Mutating a minibinder against a DUF2442 domain-containing protein

The target was a DUF2442 domain-containing protein from a Gemmatimonadota bacterium.

Target sequence: MTRNILVHSDKDVPKRVLTAWSLGCPDQLIATAQVVDGELFVMACDHTLFRVGFEEMPALNRIPKEQRSSFTLSSEGSYIHWPEADVHIDLDAVRYLKDDMWREKKDRERLMSDIRFGEAVAAFRKQCGLKQADIHGLSERQVCRIEKGERTKVDTLGILARSHGLSLKAYLDKIAEILSEGGEVISKVSTSIPQDTIDLSVEQI

Starting binder: QFDLDVDQDLIPHVFPAGPEGEEALRLFQELKKNPTRLNFFALKAFIKKFAGKQPLKGRIIALKFLRLVEDDWPEYQQ

Modelled complex:
Amino acid sequence: MTRNILVHSDKDVPKRVLTAWSLGCPDQLIATAQVVDGELFVMACDHTLFRVGFEEMPALNRIPKEQRSSFTLSSEGSYIHWPEADVHIDLDAVRYLKDDMWREKKDRERLMSDIRFGEAVAAFRKQCGLKQADIHGLSERQVCRIEKGERTKVDTLGILARSHGLSLKAYLDKIAEILSEGGEVISKVSTSIPQDTIDLSVEQI
Amino acid sequence: QFDLDVDQDLIPHVFPAGPEGEEALRLFQELKKNPTRLNFFALKAFIKKFAGKQPLKGRIIALKFLRLVEDDWPEYQQ
């Protein structure tokens, strides 16, 4: 059961693990994987072990049973590939499925970043004396949603920048200035943004 | 199908012209061509290193660029 396959995988596993630690991402790379009794076992380079039924993930479920043991692992552990079904799985997909705390932390971090960005968009618009309706190319409702934290795409950022008379680079610089301030201008007298929604520092990156 | 909406036209807005901008472009194009986690980590590491050398405003812009790339990162075949 564990003999020759594990021995060959063991030779590559130490190098893969050491490399992942040297890159600073052992929680994001696969050290090894194996199919045992119809289940996929995935070990991260940080030594966390996951057990995944093929039916638990739609991509895995598409793989015919006879092909499930016929996969390759990329040399750095970036993905597992089933060549005949053309299915790829990485560790992030596994963690997002199997680890509620990982998923919740990732979702919360992105949500908070979006809210802070939207607040900075609103603050800068107000500093420039613009109404939401003055953002030509977006509806007032769309601007409102953006300012409340809806994610933005590059062309939307371009529309915002042009409405402020700025290049995209200059616009992002102004937003970054607002985001970078430790509590400074968010509650200036001309706005009523609640103080408890302001978290200002990005230096801890 | 992977297709980054964040395209290379944004790179001159984030990175300086010259070697750093050329390396950012190369890493971005490699990620677009071969969207592996390792290529993503290579670009992410480069952006974080660049951001660490920037004043705070430049750091925020570089990290916003990284977020735009992360938001376009493909989901697995679902």

All structures and outcomes below were computed predictions, and none was tested experimentally.

Trial 1 made the binder mutations K64I and R67Q. K64 had rested against target F117, while R67 formed a salt bridge with target D114 and lay near the like-charged R110. With both mutations, predicted association seemed to hold, and the starting binder remained the working design. In a shifted pose, I64 touched target F117 and L172, and Q67 met target R151. A new hydrophobic contact may have offset the lost salt bridge.

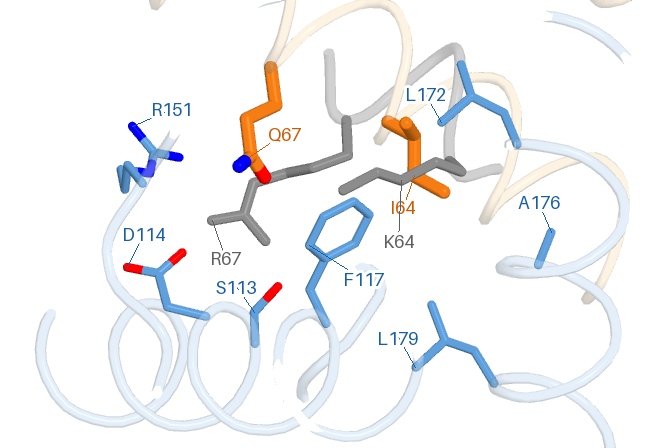
K64I and R67Q near target D114, F117, R151 and L172, with old side chains gray, new ones orange and target residues blue. Throughout, dashed lines are the polar contacts of just the one model drawn; the discussion ignores those that don't recur across predictions.

Trial 2 tested K64I alone, replacing the lysine beside target F117. Introduced into this binder, it was a predicted improvement and entered the working design. The pose moved, I64 reached target L172 as well as F117, and binder R67 also met F117. Isoleucine probably suited these greasy neighbors better than a charged lysine. The comparison with trial 1 implied that R67Q had cancelled the gain there.

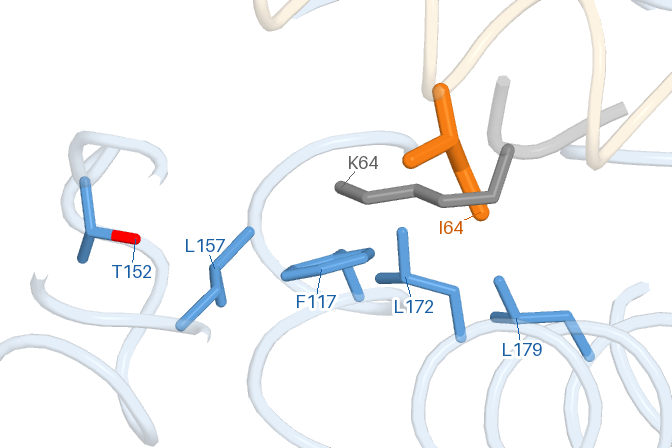
K64I among target F117, L157, L172 and L179.

Trial 3 combined I61K and R67Q. I61 had lain against target A176, and R67 bridged to target D114 while touching F117 and R151. The pair disfavored predicted binding and was dropped. No reliable pose emerged, so there were no new contacts to read. Putting a charge against alanine and removing a salt bridge were both plausible costs.

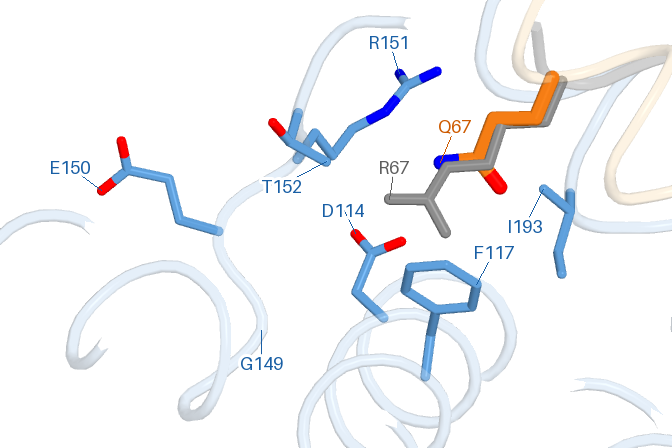
R67Q near target D114, F117 and R151.

Trial 4 introduced L38S and R59K. L38 had leaned on target Y79 and H88, and R59 hydrogen-bonded to the backbone of target S190. In this variant, predicted recognition was greatly improved over the working design, and both mutations were kept. The backbone of S38 hydrogen-bonded to target D86, while K59 had no lasting partner. The binder resettled, bringing its D7 onto target V154 and its L10 onto target L172. A smaller residue at 38 may have allowed a better fit, though the two mutations were not separated.

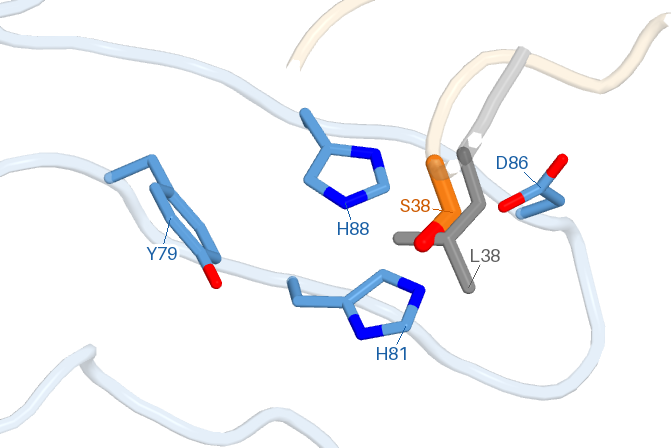
L38S beside target Y79, H81, D86 and H88.

Trial 5 paired F41W with K49L. F41 had touched target H88, and K49 had no consistent contact. Predicted affinity went up, and both joined the working design. W41 spread across target Y79, H88 and D90, and L49 met target L29 and E76. As the pose adjusted, binder R37 gained a salt bridge to target D86. The broader ring and the new nonpolar contact could each have helped.

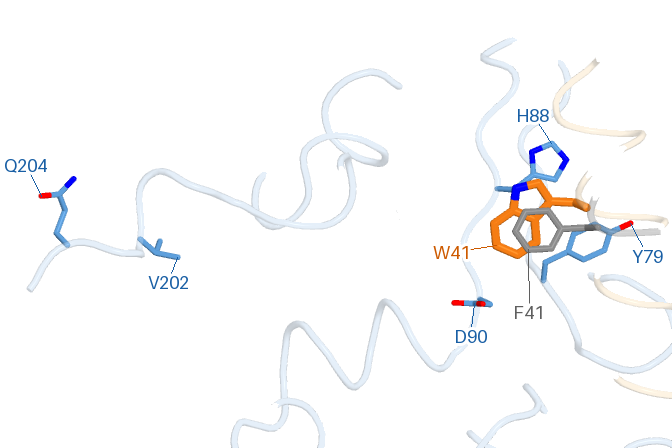
F41W against target Y79, H88 and D90.

Trial 6 tried L4F with R67Q. L4 had no regular partner, whereas R67 still bridged to target D114 and touched F117 and R151. The modelled binder was likely looser than the working design and was set aside. F4 reached target V154, but Q67 retained only target R151. Losing the D114 salt bridge may have outweighed the added contact.

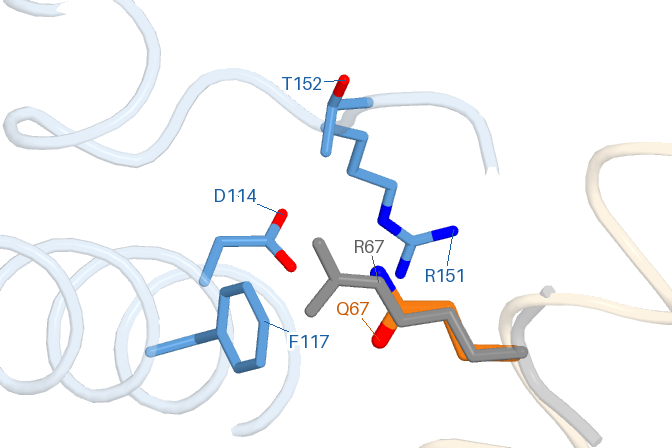
R67Q beside target D114, F117, R151 and T152.

Trial 7 made A42K and L68F. A42 had only grazed target Y79, and L68 sat against target L157. With these mutations, predicted association seemed to deteriorate, and neither was kept. K42 remained at the edge of Y79, while F68 touched target V154 and L157. The pose changed, and binder K57 lost its packing against target E177. The contacts did not reveal which mutation was responsible.

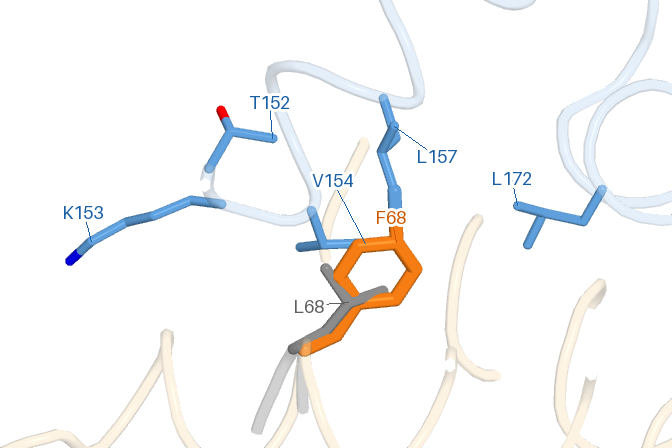
L68F among target V154, L157 and L172.

Trial 8 tested A42E and K48Y, at residues that had just brushed target Y79 and D90, respectively. Together they were a neutral change for predicted binding, leaving the working design as it was. E42 still made little contact, and Y48 hydrogen-bonded to target Q28. That bond may have been balanced by losses elsewhere, including the salt bridge from binder K57 to target E177.

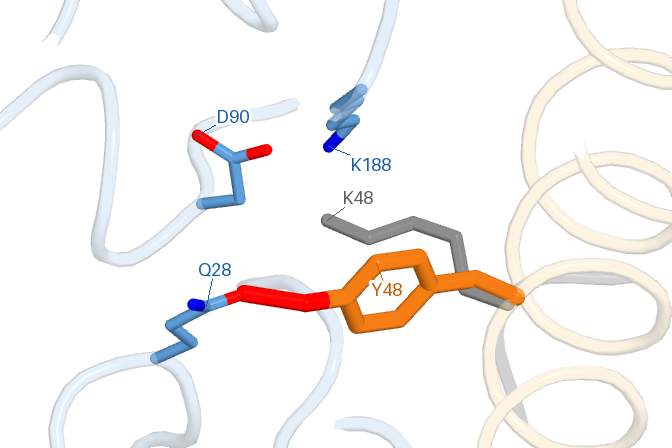
K48Y near target Q28, D90 and K188.

Trial 9 took L4F by itself, at a leucine with no stable target contact. It had a neutral influence on predicted binding and was not retained. Although the pose shifted, F4 found no steady partner either. This pointed to R67Q as the likelier cost in trial 6.

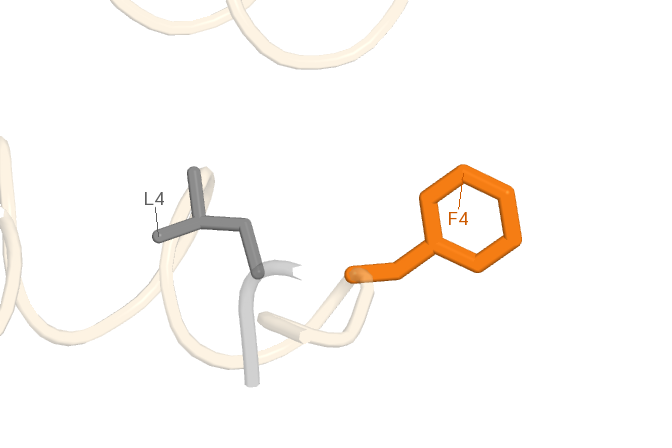
L4F, with the old binder overlaid on the new pose and no target residue near enough to draw.

Trial 10 combined H13Y and W41R. H13 had rested on target K169, and W41 covered target Y79, H88 and D90. In this variant, predicted recognition was poorer than in the working design, which stayed unchanged. Y13 hydrogen-bonded to target D173 and the K169 backbone, and touched L172. In the altered pose, R41 met only target A93, and binder R37 lost its hydrogen bond to the target D86 backbone. Giving up the tryptophan's flat packing surface probably cost more than the tyrosine supplied.

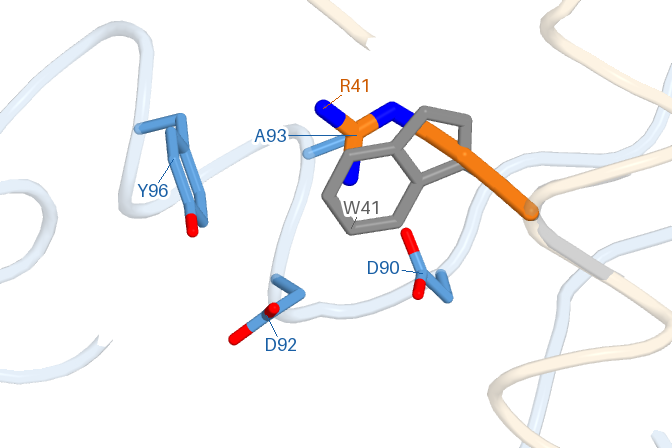
W41R near target D90, D92, A93 and Y96, with the old binder overlaid on the new pose.

Trial 11 introduced S38A and K57R. S38 had by then been hydrogen-bonding to target H88, and K57 formed salt bridges with target D173 and E177. Predicted affinity stayed flat, and the mutations were not adopted. A38 skimmed target H81, D86 and H88, while R57 lay against E177 without the bridges. The serine hydroxyl therefore seemed dispensable, although new contacts elsewhere could have masked a loss.

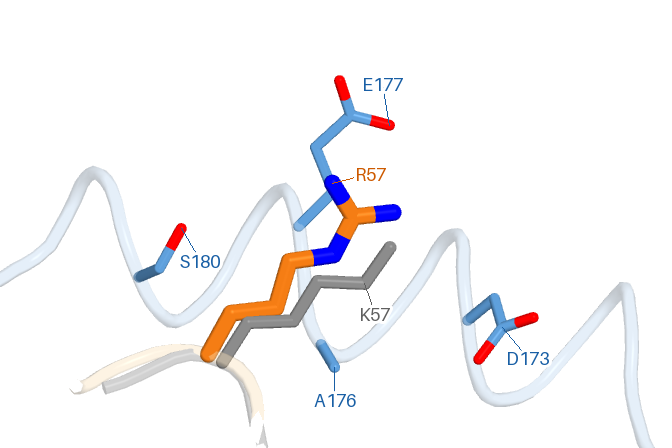
K57R beside target D173, A176, E177 and S180.

Trial 12 made G52V and K59L. G52 had lain at the fringe of target L23, and K59 at the fringe of target S187. The modelled binder was likely much looser than the working design and was discarded. V52 only grazed target L23, C25 and Q28, and L59 had no persistent contact. The pose moved, and binder L10 left target L168. Replacing glycine with a branched residue may have disturbed the binder's shape or seating, but the direct contacts explained little.

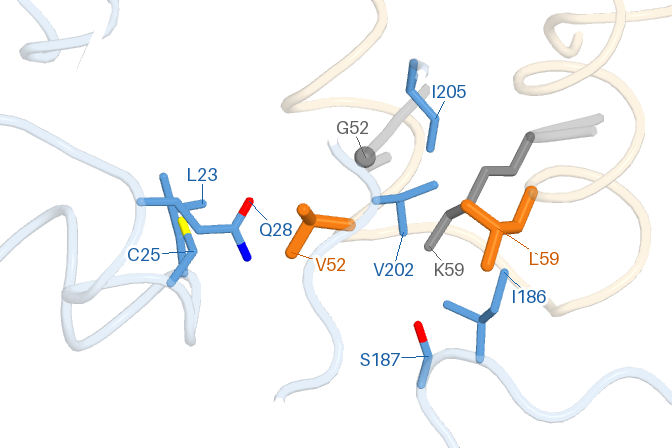
G52V and K59L with target L23, C25, Q28 and S187.

Trial 13 paired F2S with V6I. F2, in a loop, had no steady partner, and V6 scarcely reached target V154. With this pair, predicted association seemed to improve, and both were carried forward. S2 stayed free, while I6 packed against target V154 and D155. In the new pose, binder D3 also met V154, and binder L10 regained target L172. Isoleucine's extra carbon may have closed a gap, though F2S could also have contributed.

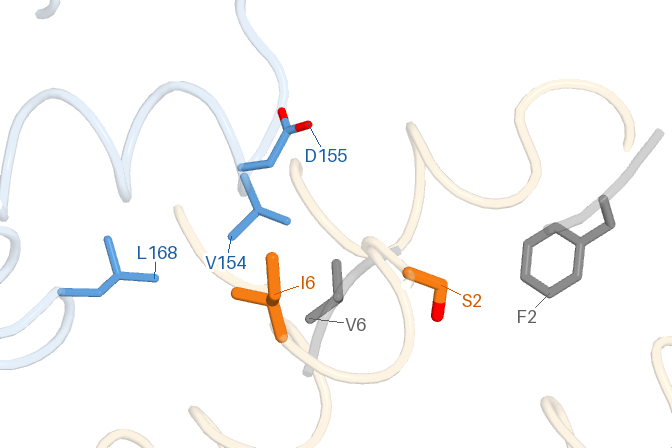
F2S and V6I near target V154, D155 and L168, with the old binder overlaid on the new pose.

Trial 14 tested L66K and R67I. L66 had no regular contact, and R67 lay against the like-charged target R151, no longer bridging to D114. Introduced together, they were a large setback for predicted binding and were dropped. K66 now sat against R151, I67 touched target F117, and the pose shift pulled binder D3 off target V154 and D155. A new positive charge beside R151 and the loss of a polar residue at 67 were both possible causes.

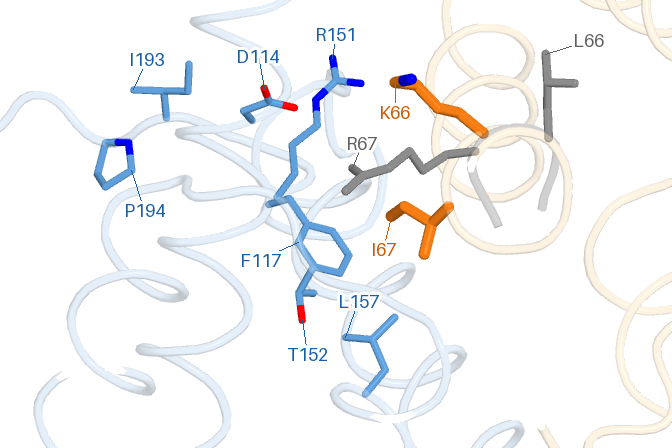
L66K and R67I near target D114, F117 and R151.

Trial 15 combined R67Q and L68F. R67 had been against target R151, and L68 against target V154 and L157. The pair favored predicted binding and passed into the working design. Q67 kept the R151 contact without the charge repulsion, and F68 extended to target L172 while holding V154 and L157. Both mutations had appeared in weaker variants, so context seemed to matter. With the D114 bridge already gone, glutamine probably had less to lose, and the larger ring may have fitted this pose better.

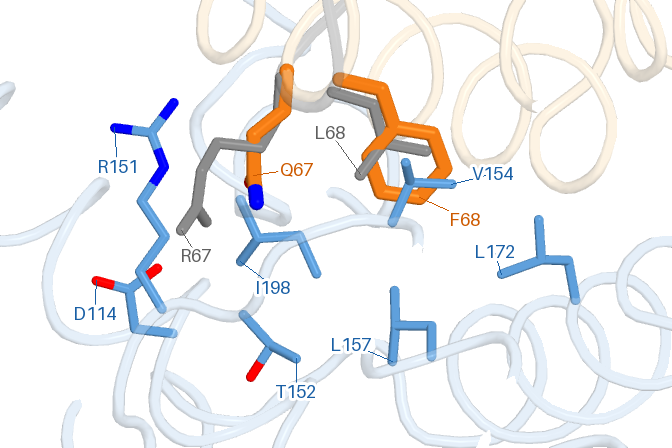
R67Q and L68F with target R151, V154, L157 and L172.

Trial 16 introduced H13F and W41D. H13 had touched target K169 and hydrogen-bonded to D173, while W41 lay across target Y79, H88 and D90. In this variant, predicted recognition was far poorer than in the working design, and it was rejected. No dependable pose was found. Phenylalanine could not supply histidine's hydrogen bond, and aspartate would have traded a broad ring for a negative charge near D90. Either could have contributed.

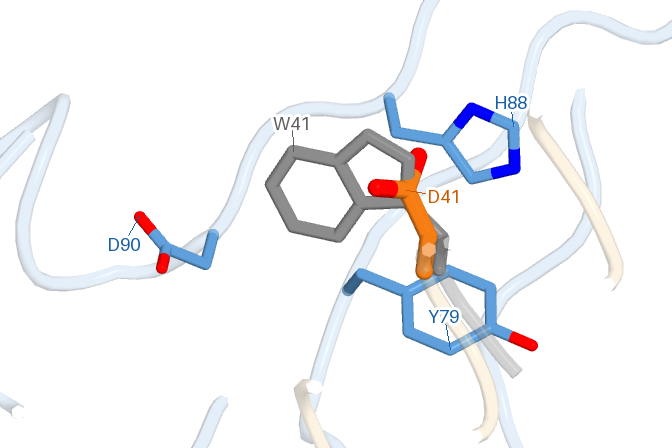
W41D beside target Y79, H88 and D90.

Trial 17 made I6W and L49N. I6 had packed against target V154 and D155, and L49 against target L29 and E76. Predicted affinity fell sharply, and neither was kept. W6 held only V154, N49 barely reached target L23, and in the shifted pose binder D9 lost its backbone hydrogen bond to target K169. Tryptophan may have been too bulky at 6, and asparagine too polar to replace leucine at 49.

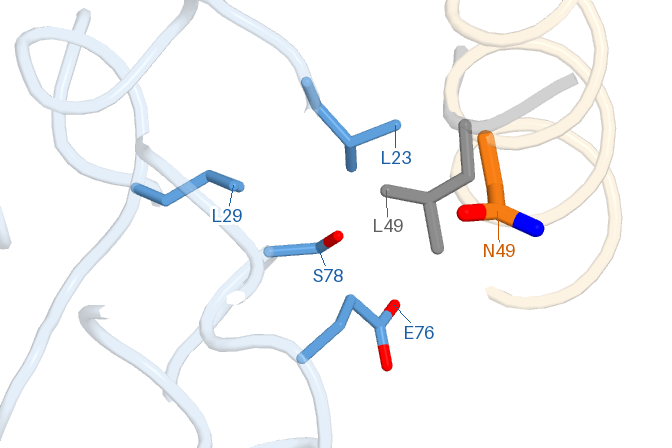
L49N near target L23, L29, E76 and S78.

The best design overall came from trial 15 and carried F2S, V6I, L38S, F41W, K49L, R59K, K64I, R67Q and L68F. It had a confidently modelled interface and was predicted to bind far better than the starting binder.

Final binder: QSDLDIDQDLIPHVFPAGPEGEEALRLFQELKKNPTRSNFWALKAFIKLFAGKQPLKGKIIALIFLQFVEDDWPEYQQ

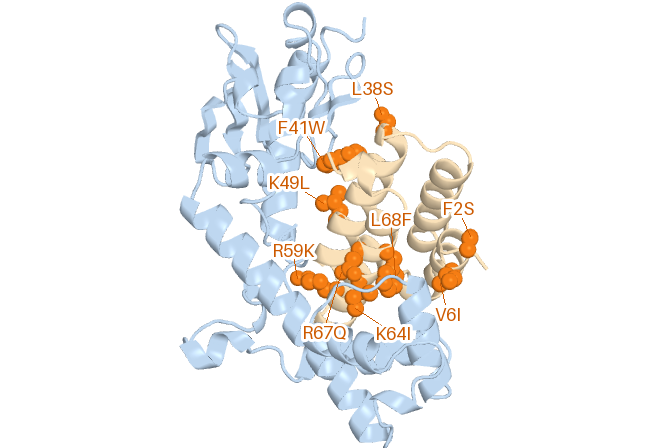
The whole final complex, with the target pale blue, the binder pale orange and side chains that differ from the start as orange spheres.

The predictions favored hydrophobic side chains along the target's helical surface. Binder I6, L10 and F68 covered target V154, L157, L168 and L172, while binder I60 and I61 met target A176 and binder I64 met target F117. Only K64I was shown to help on its own, since the other gains came in pairs. On the neighboring strands and loops, the predictions favored a broad aromatic at binder 41 over target Y79, H88 and D90, a small residue at 38, and leucine at 49 against target L29.

Polar contacts completed the modelled interface, with binder H13 paired to target D173, binder R37 to target D86, binder K57 to target E177, and binder E70 and D71 to target R151. At binder 67, arginine seemed preferable while it reached target D114, and glutamine suited the later pose when accompanied by F68. With the caveat that each was tested alongside another mutation, the predictions argued against charge at binder 41 or 61, lysine at 66 beside target R151, tryptophan at 6, asparagine at 49 and valine in place of G52.